Redesigning a minibinder for a cyclic nucleotide-binding domain protein

The starting design was a helical minibinder of 84 residues, lying across helices and strands of its target, a cyclic nucleotide-binding domain-containing protein from a Deltaproteobacteria bacterium.

Starting design: MPRRVSVTPREFARYIREMERAEERLEAAEDEDERVAVFEEFFDFAEARGVKENAVTFYDQAAELYLSDEIAEAFEEFIAEALR

Target: MNRPDPFESYRAELSRSVMDSLSGIPIFAALSDEELSEVAGFMNMVDVMQGDVVFLEGERGDYVCFVAEGLLEVSKKAGDSDRRAVITTLSPGHSIGEMALIDEAPRSATVVALADTRMVALTRQAFEGLIKKDPMIGIKLMKGISRLLSSNLRKTSSQLAETMLPVC

Here is the predicted structure of the unmutated complex.
Amino acid sequence: MNRPDPFESYRAELSRSVMDSLSGIPIFAALSDEELSEVAGFMNMVDVMQGDVVFLEGERGDYVCFVAEGLLEVSKKAGDSDRRAVITTLSPGHSIGEMALIDEAPRSATVVALADTRMVALTRQAFEGLIKKDPMIGIKLMKGISRLLSSNLRKTSSQLAETMLPVC
Amino acid sequence: MPRRVSVTPREFARYIREMERAEERLEAAEDEDERVAVFEEFFDFAEARGVKENAVTFYDQAAELYLSDEIAEAFEEFIAEALR
């Protein structure tokens, strides 16, 4: 860089514990520590208190969340009833909503905090800006997202096969 | 050392809407003076809510698309001094 960065002191760092949580996320697996730090500069911290909603099924999906501390519950409406089915929980190192980086589909599930939770969020707009600024990091992130989606598809296919087969 | 300031999900949703509004204004702007004003107003929004560091994030993602290097350098110096 040929000039000083006057915003360097305002590009506040994430805490070590948050950065440690991010480094274990599969989407970031191909990034060096320096590259991950650069990506973190495009993220926002989001805190949600126990019992509060992160987002509701059907809302616009425009960011991905990465859990740094705490615990989230993922649920969906069961059929046409008001009952809710818990799909899974998310702990530090897990992500939710990565499809928002790829398309504009509505949220497919409701996410609520089971404990006070700290997340780091990446918007689609920030992701696009990061790709333009550093395309090599962009390629690595797209490969990580593809690997995650491939893994989720294999898991869903296996679960479907199990439910279609008789249980002994 | 300053740390990244956090927001609630509701505040973050508002931040996203304000970013989108800012981007729409940047696209519609006829000159760089208007584009600088958009960034200034977004920094004011963020400072009023105590999340000025998050506005640097938006600047980093958008400035290269809408500001010449010369104007960006002048704006960065102005804003950095205002944030002291």

All structures and outcomes here were computed rather than measured, so real binding may differ.

Near the binder's N terminus, V7 paired its backbone with the target strand at M45 and D47. Helix 1 followed, setting P9 against target V46, V48 and V54, F12 against target N44, V46, Y63, A121 and T123, and I16 against target D62, Y63 and T123. Binder helices 3 and 4 gathered around target F7 and Y10, with helix 3 also reaching target F42. Salt bridges joined binder E20 to target R60 and binder D60 to target R11.

Round 1 tried Y15F/E64M/I79V, and predicted binding was essentially unchanged. Binder positions 15 and 64 had no lasting contact with the target before or after. In helix 4, the smaller V79 still rested on target F7, suggesting that this spot could spare a carbon. The starting design remained the best design so far.

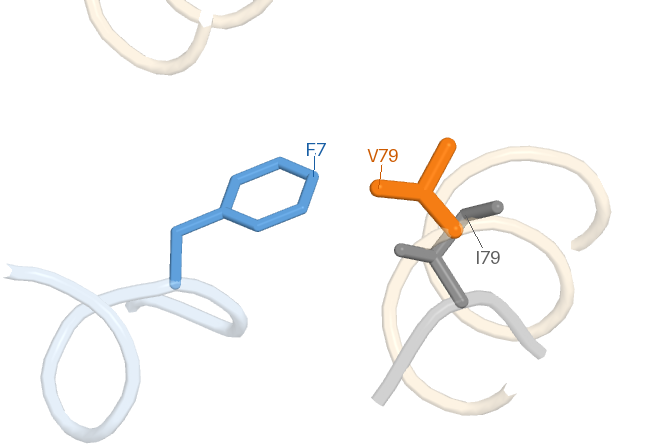
I79V beside target F7, with the old side chain gray, the new one orange and the target blue. In every panel, a dashed line is a polar contact in that particular model; the text goes by what most predictions agree on, which may be fewer bonds.

Round 2 brought V5E/K52Y/E53Q, which outperformed the starting design in silico. Binder positions 5 and 52 still only grazed target M45 and Y10, respectively. In helix 3, Q53 kept the glutamate's contact with target Y10, added one with N44 and hydrogen-bonded to the backbone of F42. An amide can donate a hydrogen bond where a carboxylate cannot, a plausible reason for the gain, although Q53 was not tested alone. All three edits were carried forward.

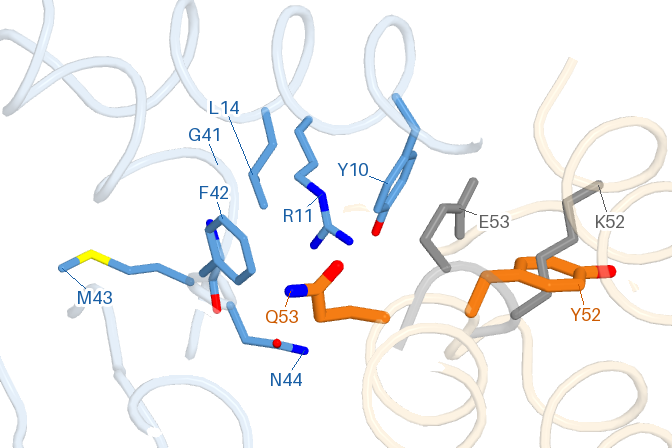
E53Q and K52Y near target Y10, F42 and N44, with the old binder laid onto the new pose.

In round 3, I16L/A55I/Y59I left predicted binding about level and was not kept. Binder I16 had touched target D62 and T123, whereas leucine touched Y63 and T123. Binder position 55 stayed out of contact, and I59 took over the tyrosine's place against target F7. An aromatic ring therefore seemed dispensable at 59.

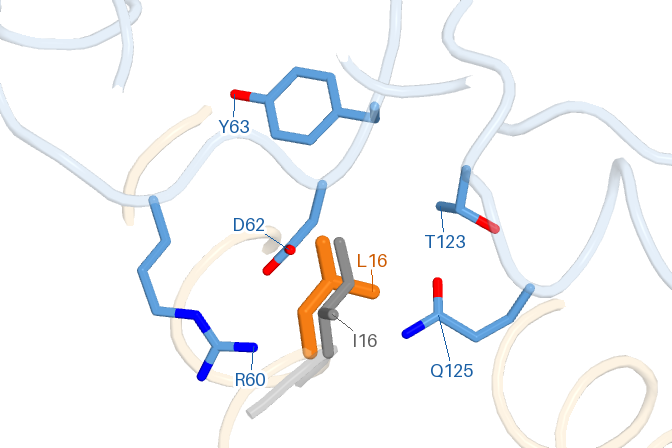
I16L among target D62, Y63 and T123.

Round 4 made the single edit Y59K, and predicted binding fell sharply. The tyrosine had lain against target F7, but the variant could not be placed reliably on the target. Since isoleucine had been tolerated, the likely trouble was a charge where a hydrophobic surface had met the phenyl ring.

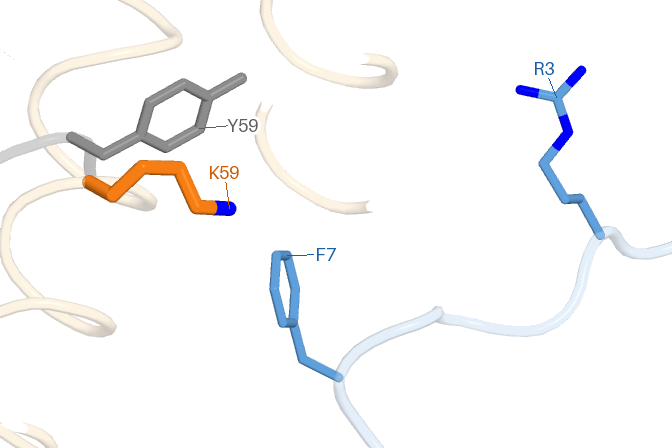
Y59K near target R3 and F7.

Round 5, E20A/Q61K/L83I, roughly matched the best design so far in silico and was set aside. Alanine at binder position 20 gave up the salt bridge to target R60 and a hydrogen bond to Q125, but also removed a charge near the target's acidic D62 and E104. Binder K61 turned a glancing contact with target E128 into a salt bridge, while I83 stayed on target Y10. Gains and losses may have cancelled.

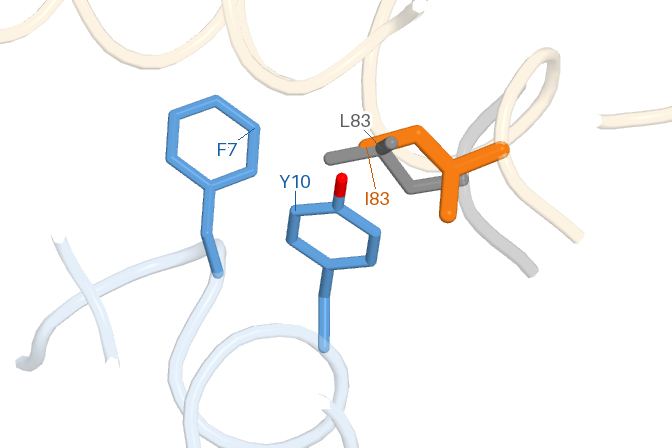
L83I beside target F7 and Y10.

In round 6, I16Y was predicted to weaken binding greatly. The tyrosine kept the contact with target T123 but lost D62, and binder M19 and Q53 came away from target Q125 and Y10, respectively. The ring was probably too bulky for a site that accepted isoleucine or leucine.

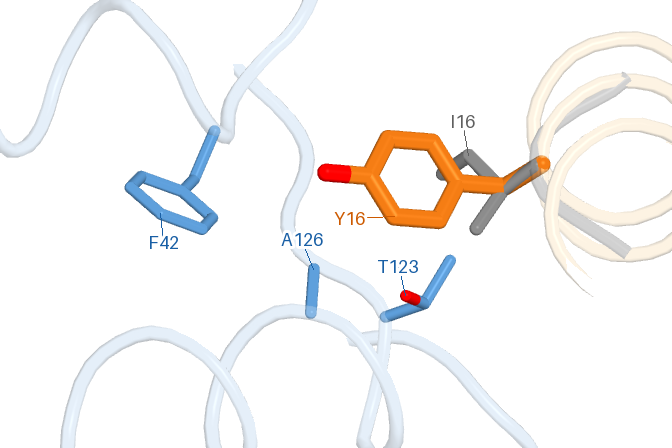
I16Y near target F42, T123 and A126, with the old binder laid onto the new pose.

Round 7 tested E20L, which underperformed by a wide margin in silico. No trustworthy pose emerged. Leucine could not reproduce the glutamate's polar bonds to target R60 and Q125, but neither could alanine in round 5. Perhaps a larger hydrophobic group suited this charged patch poorly, or the edits accompanying alanine had compensated.

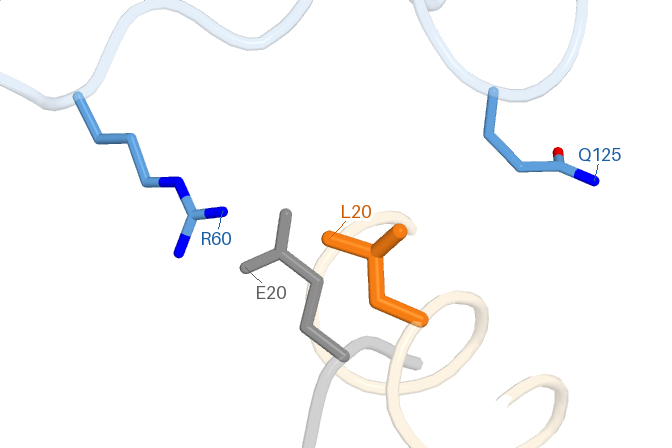
E20L beside target R60 and Q125.

With E5S/I16L/Y59D in round 8, predicted binding was greatly reduced, and the binder's placement was uncertain. Binder E5 had only brushed target M45, and L16 had been tolerated before. Suspicion thus fell on D59, which, like lysine, put a charge at the position facing target F7.

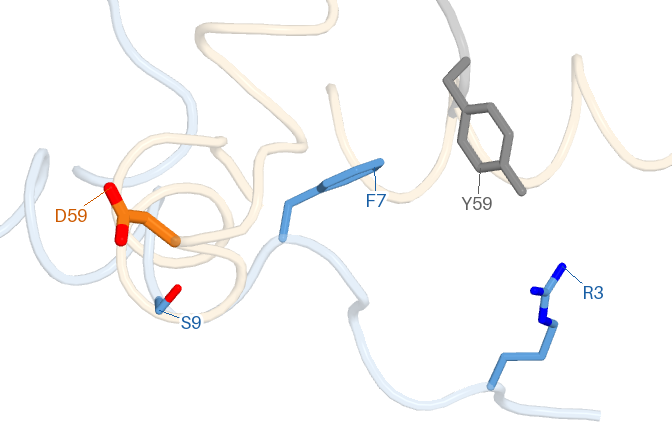
Y59D near target R3, F7 and S9, with the variant laid onto the earlier pose.

Round 9 combined E5Q/I16W/D60E and underperformed heavily in silico, leaving no dependable pose. Tryptophan at binder position 16 may have crowded the site by target D62 and T123, in keeping with the tyrosine result. However, lengthening binder D60, the partner of target R11, or changing the peripheral E5 could also have contributed.

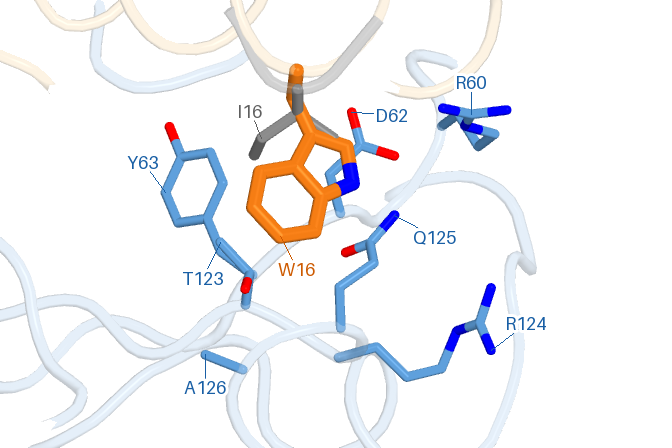
I16W among target D62, Y63 and T123, with the variant laid onto the earlier pose.

Round 10, I16M/I79M/L83E, was predicted to weaken binding. Both methionines preserved the old contacts, M16 with target D62 and T123 and M79 with target F7. Binder E83, however, left target Y10 and only skimmed P6. Losing the leucine's hydrophobic cover on that tyrosine was a reasonable suspect, though the flexible methionines may have had a cost too.

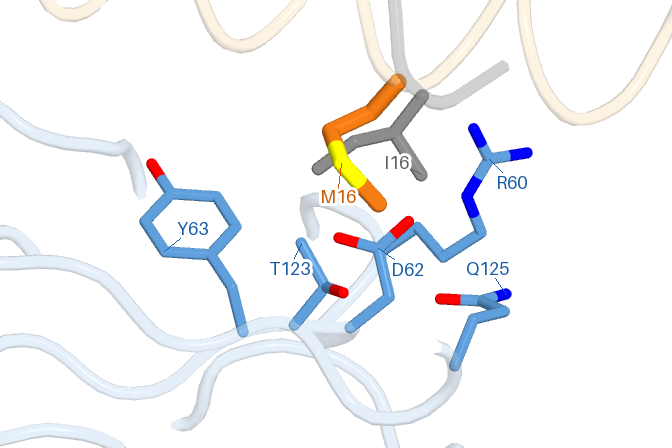
I16M beside target D62, Y63 and T123.

In round 11, F12K/A80N/L83M brought a steep drop in predicted binding. The new contacts could not be read with confidence. Binder F12 had spread over a largely hydrophobic patch including target V46, Y63 and A121, where lysine would probably fit badly. The helix 4 edits, near target P6, F7 and Y10, could not be cleared of blame.

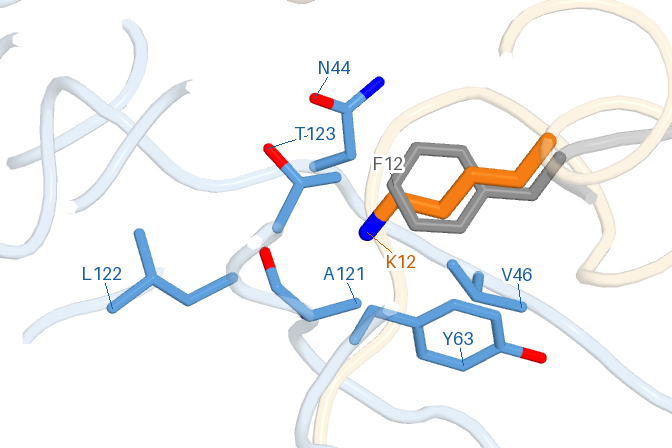
F12K against target N44, V46, Y63, A121 and T123, with the variant laid onto the earlier pose.

Round 12 introduced E30R/V51M/Q53H, with little change in predicted binding. Neither loop position, 30 or 51, engaged the target. Binder H53 exchanged the glutamine's contacts for packing against target L14 and hydrogen bonds to N44 and the M43 backbone, so another hydrogen-bonding residue apparently served here. The round 2 design was still the best design so far.

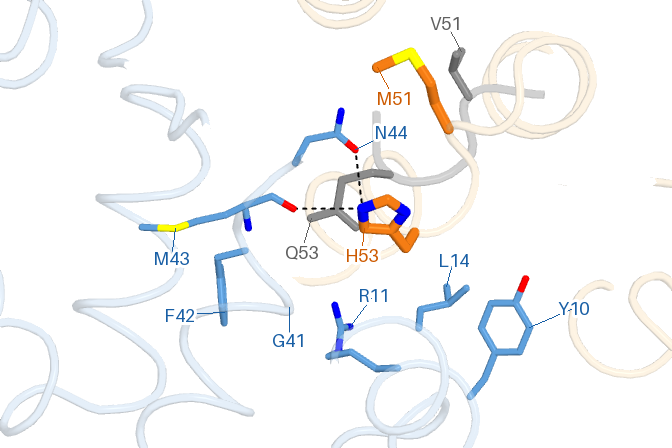
Q53H and V51M near target Y10, L14, M43 and N44.

Round 13 made one edit, D60N, and predicted binding improved greatly. The aspartate's salt bridge to target R11 gave way to a hydrogen bond with the backbone of target G41 and packing against F42. Along helix 3, binder T57 and Q61 also settled onto target F42, and T57 bonded to the target's M43 backbone. The neutral amide seemed to seat the helix more closely, which may have been worth more than the charge pair. N60 was carried forward.

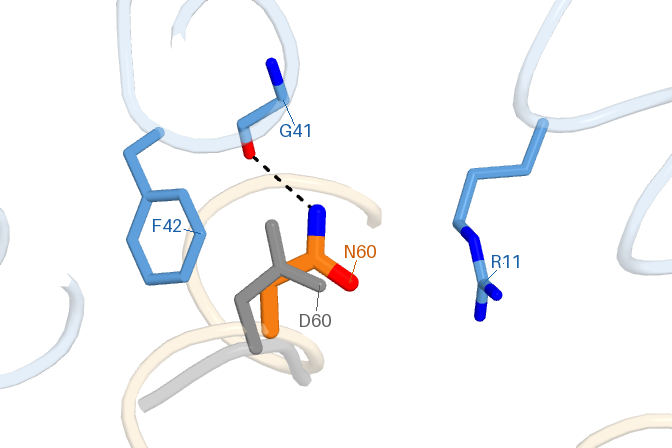
D60N beside target R11, G41 and F42, with the old binder laid onto the new pose.

In round 14, E5D/P9L/E23R underperformed that design in silico. Binder D5 and R23 gained hydrogen bonds to target S17 and Q125, respectively. L9 added a backbone bond to target D47 but lost the proline's contact with V54, and binder N60 slipped off target F42. The new hydrogen bonds apparently did not repay the disturbed packing.

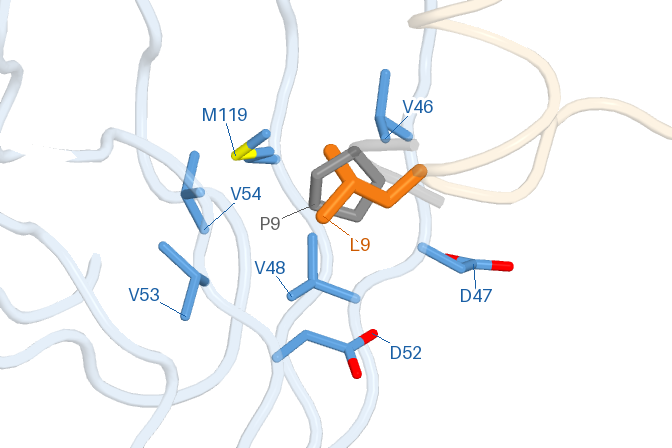
P9L among target V46, D47, V48 and V54.

Round 15 tried E64S, which was predicted to weaken binding severely. Neither residue at this helix 3 position held a contact with the target, so the contacts did not explain the result. Serine favors helices less than glutamate or the methionine tolerated in round 1, so an effect on the binder's own fold was possible.

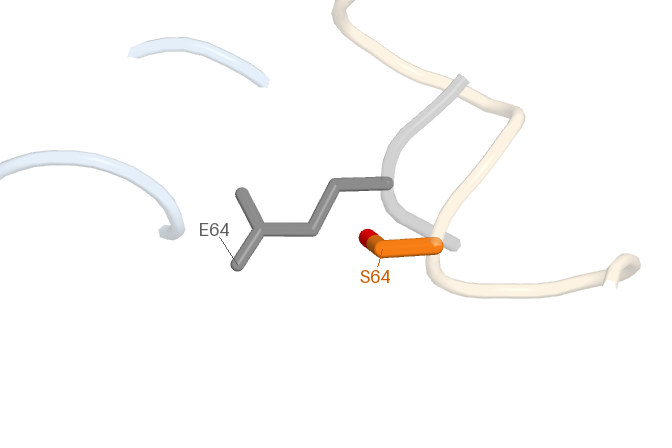
E64S, with no target residue near enough to be drawn.

With M19G/E76V/A80G in round 16, predicted binding was reduced. Binder G19 retained little of the methionine's contact with target Q125, V76 moved from target F7 to P6, and G80 lost the alanine's hold on both P6 and F7. Glycine removes packing surface and tends to loosen helices, and either effect might have mattered.

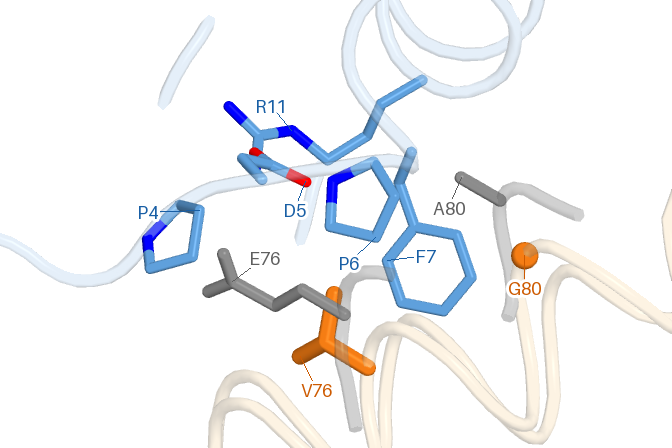
E76V and A80G near target D5, P6, F7 and R11.

Round 17, F12Y/N54L/D69P, was predicted to strengthen binding. Binder Y12 preserved the phenylalanine's packing and added a hydrogen bond to target N44. L54 remained at the fringe of target N44, and P69 stayed out of contact. Elsewhere, binder R17 gained a salt bridge to target D62, while some contacts with Q125 were lost. The added hydroxyl offered the most direct explanation, but no variant isolated it. All three edits were kept.

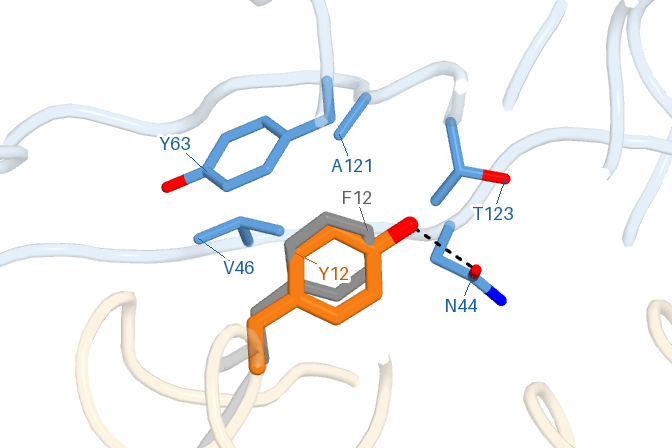
F12Y against target N44, V46, Y63, A121 and T123.

In round 18, R3P/P9L/E23F fell far short of the best design so far in silico. Binder P3 drew closer to target Y10, but L9 lost target V48 and V54 despite bonding to the D47 backbone, and F23 lost the glutamate's hydrogen bond to target Q125. The bond between binder Y12 and target N44 also disappeared. Both variants containing P9L had underperformed, hinting that proline suited the start of helix 1, though each carried other edits.

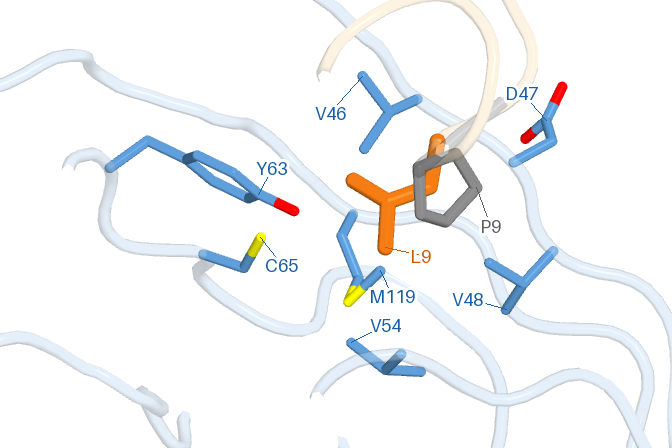
P9L near target V46, D47, V48, V54 and Y63.

The best design overall came from round 17 and carried V5E/F12Y/K52Y/E53Q/N54L/D60N/D69P. It far outperformed the start in silico, with a confidently modelled interface.

Final design: MPRRESVTPREYARYIREMERAEERLEAAEDEDERVAVFEEFFDFAEARGVYQLAVTFYNQAAELYLSPEIAEAFEEFIAEALR

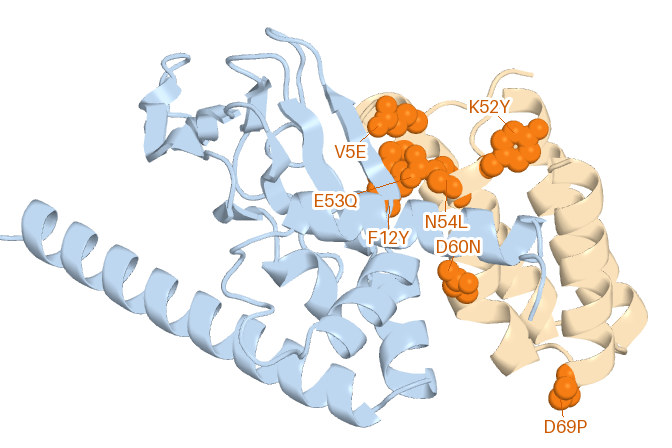
The whole final complex, with the target pale blue, the binder pale orange and the side chains changed from the start as orange spheres.

Taken together, the predictions favored a binder that paired its backbone with the target strand at V7 and followed with proline at 9, an aromatic ring at 12 and isoleucine or leucine at 16. Facing target G41 through N44, they favored neutral hydrogen-bond donors: glutamine or histidine at binder position 53 and, on the clearest evidence, asparagine at 60. Around target F7 and Y10, they favored hydrophobic side chains at binder positions 56, 59, 79 and 83.

Single edits argued against lysine at binder position 59, tyrosine at 16, leucine at 20 and serine at 64, even though that serine lay outside the interface. Combined edits argued, less firmly, against a charge at 12 or 83, aspartate at 59, tryptophan at 16, leucine at 9 and glycine in the contacting helices.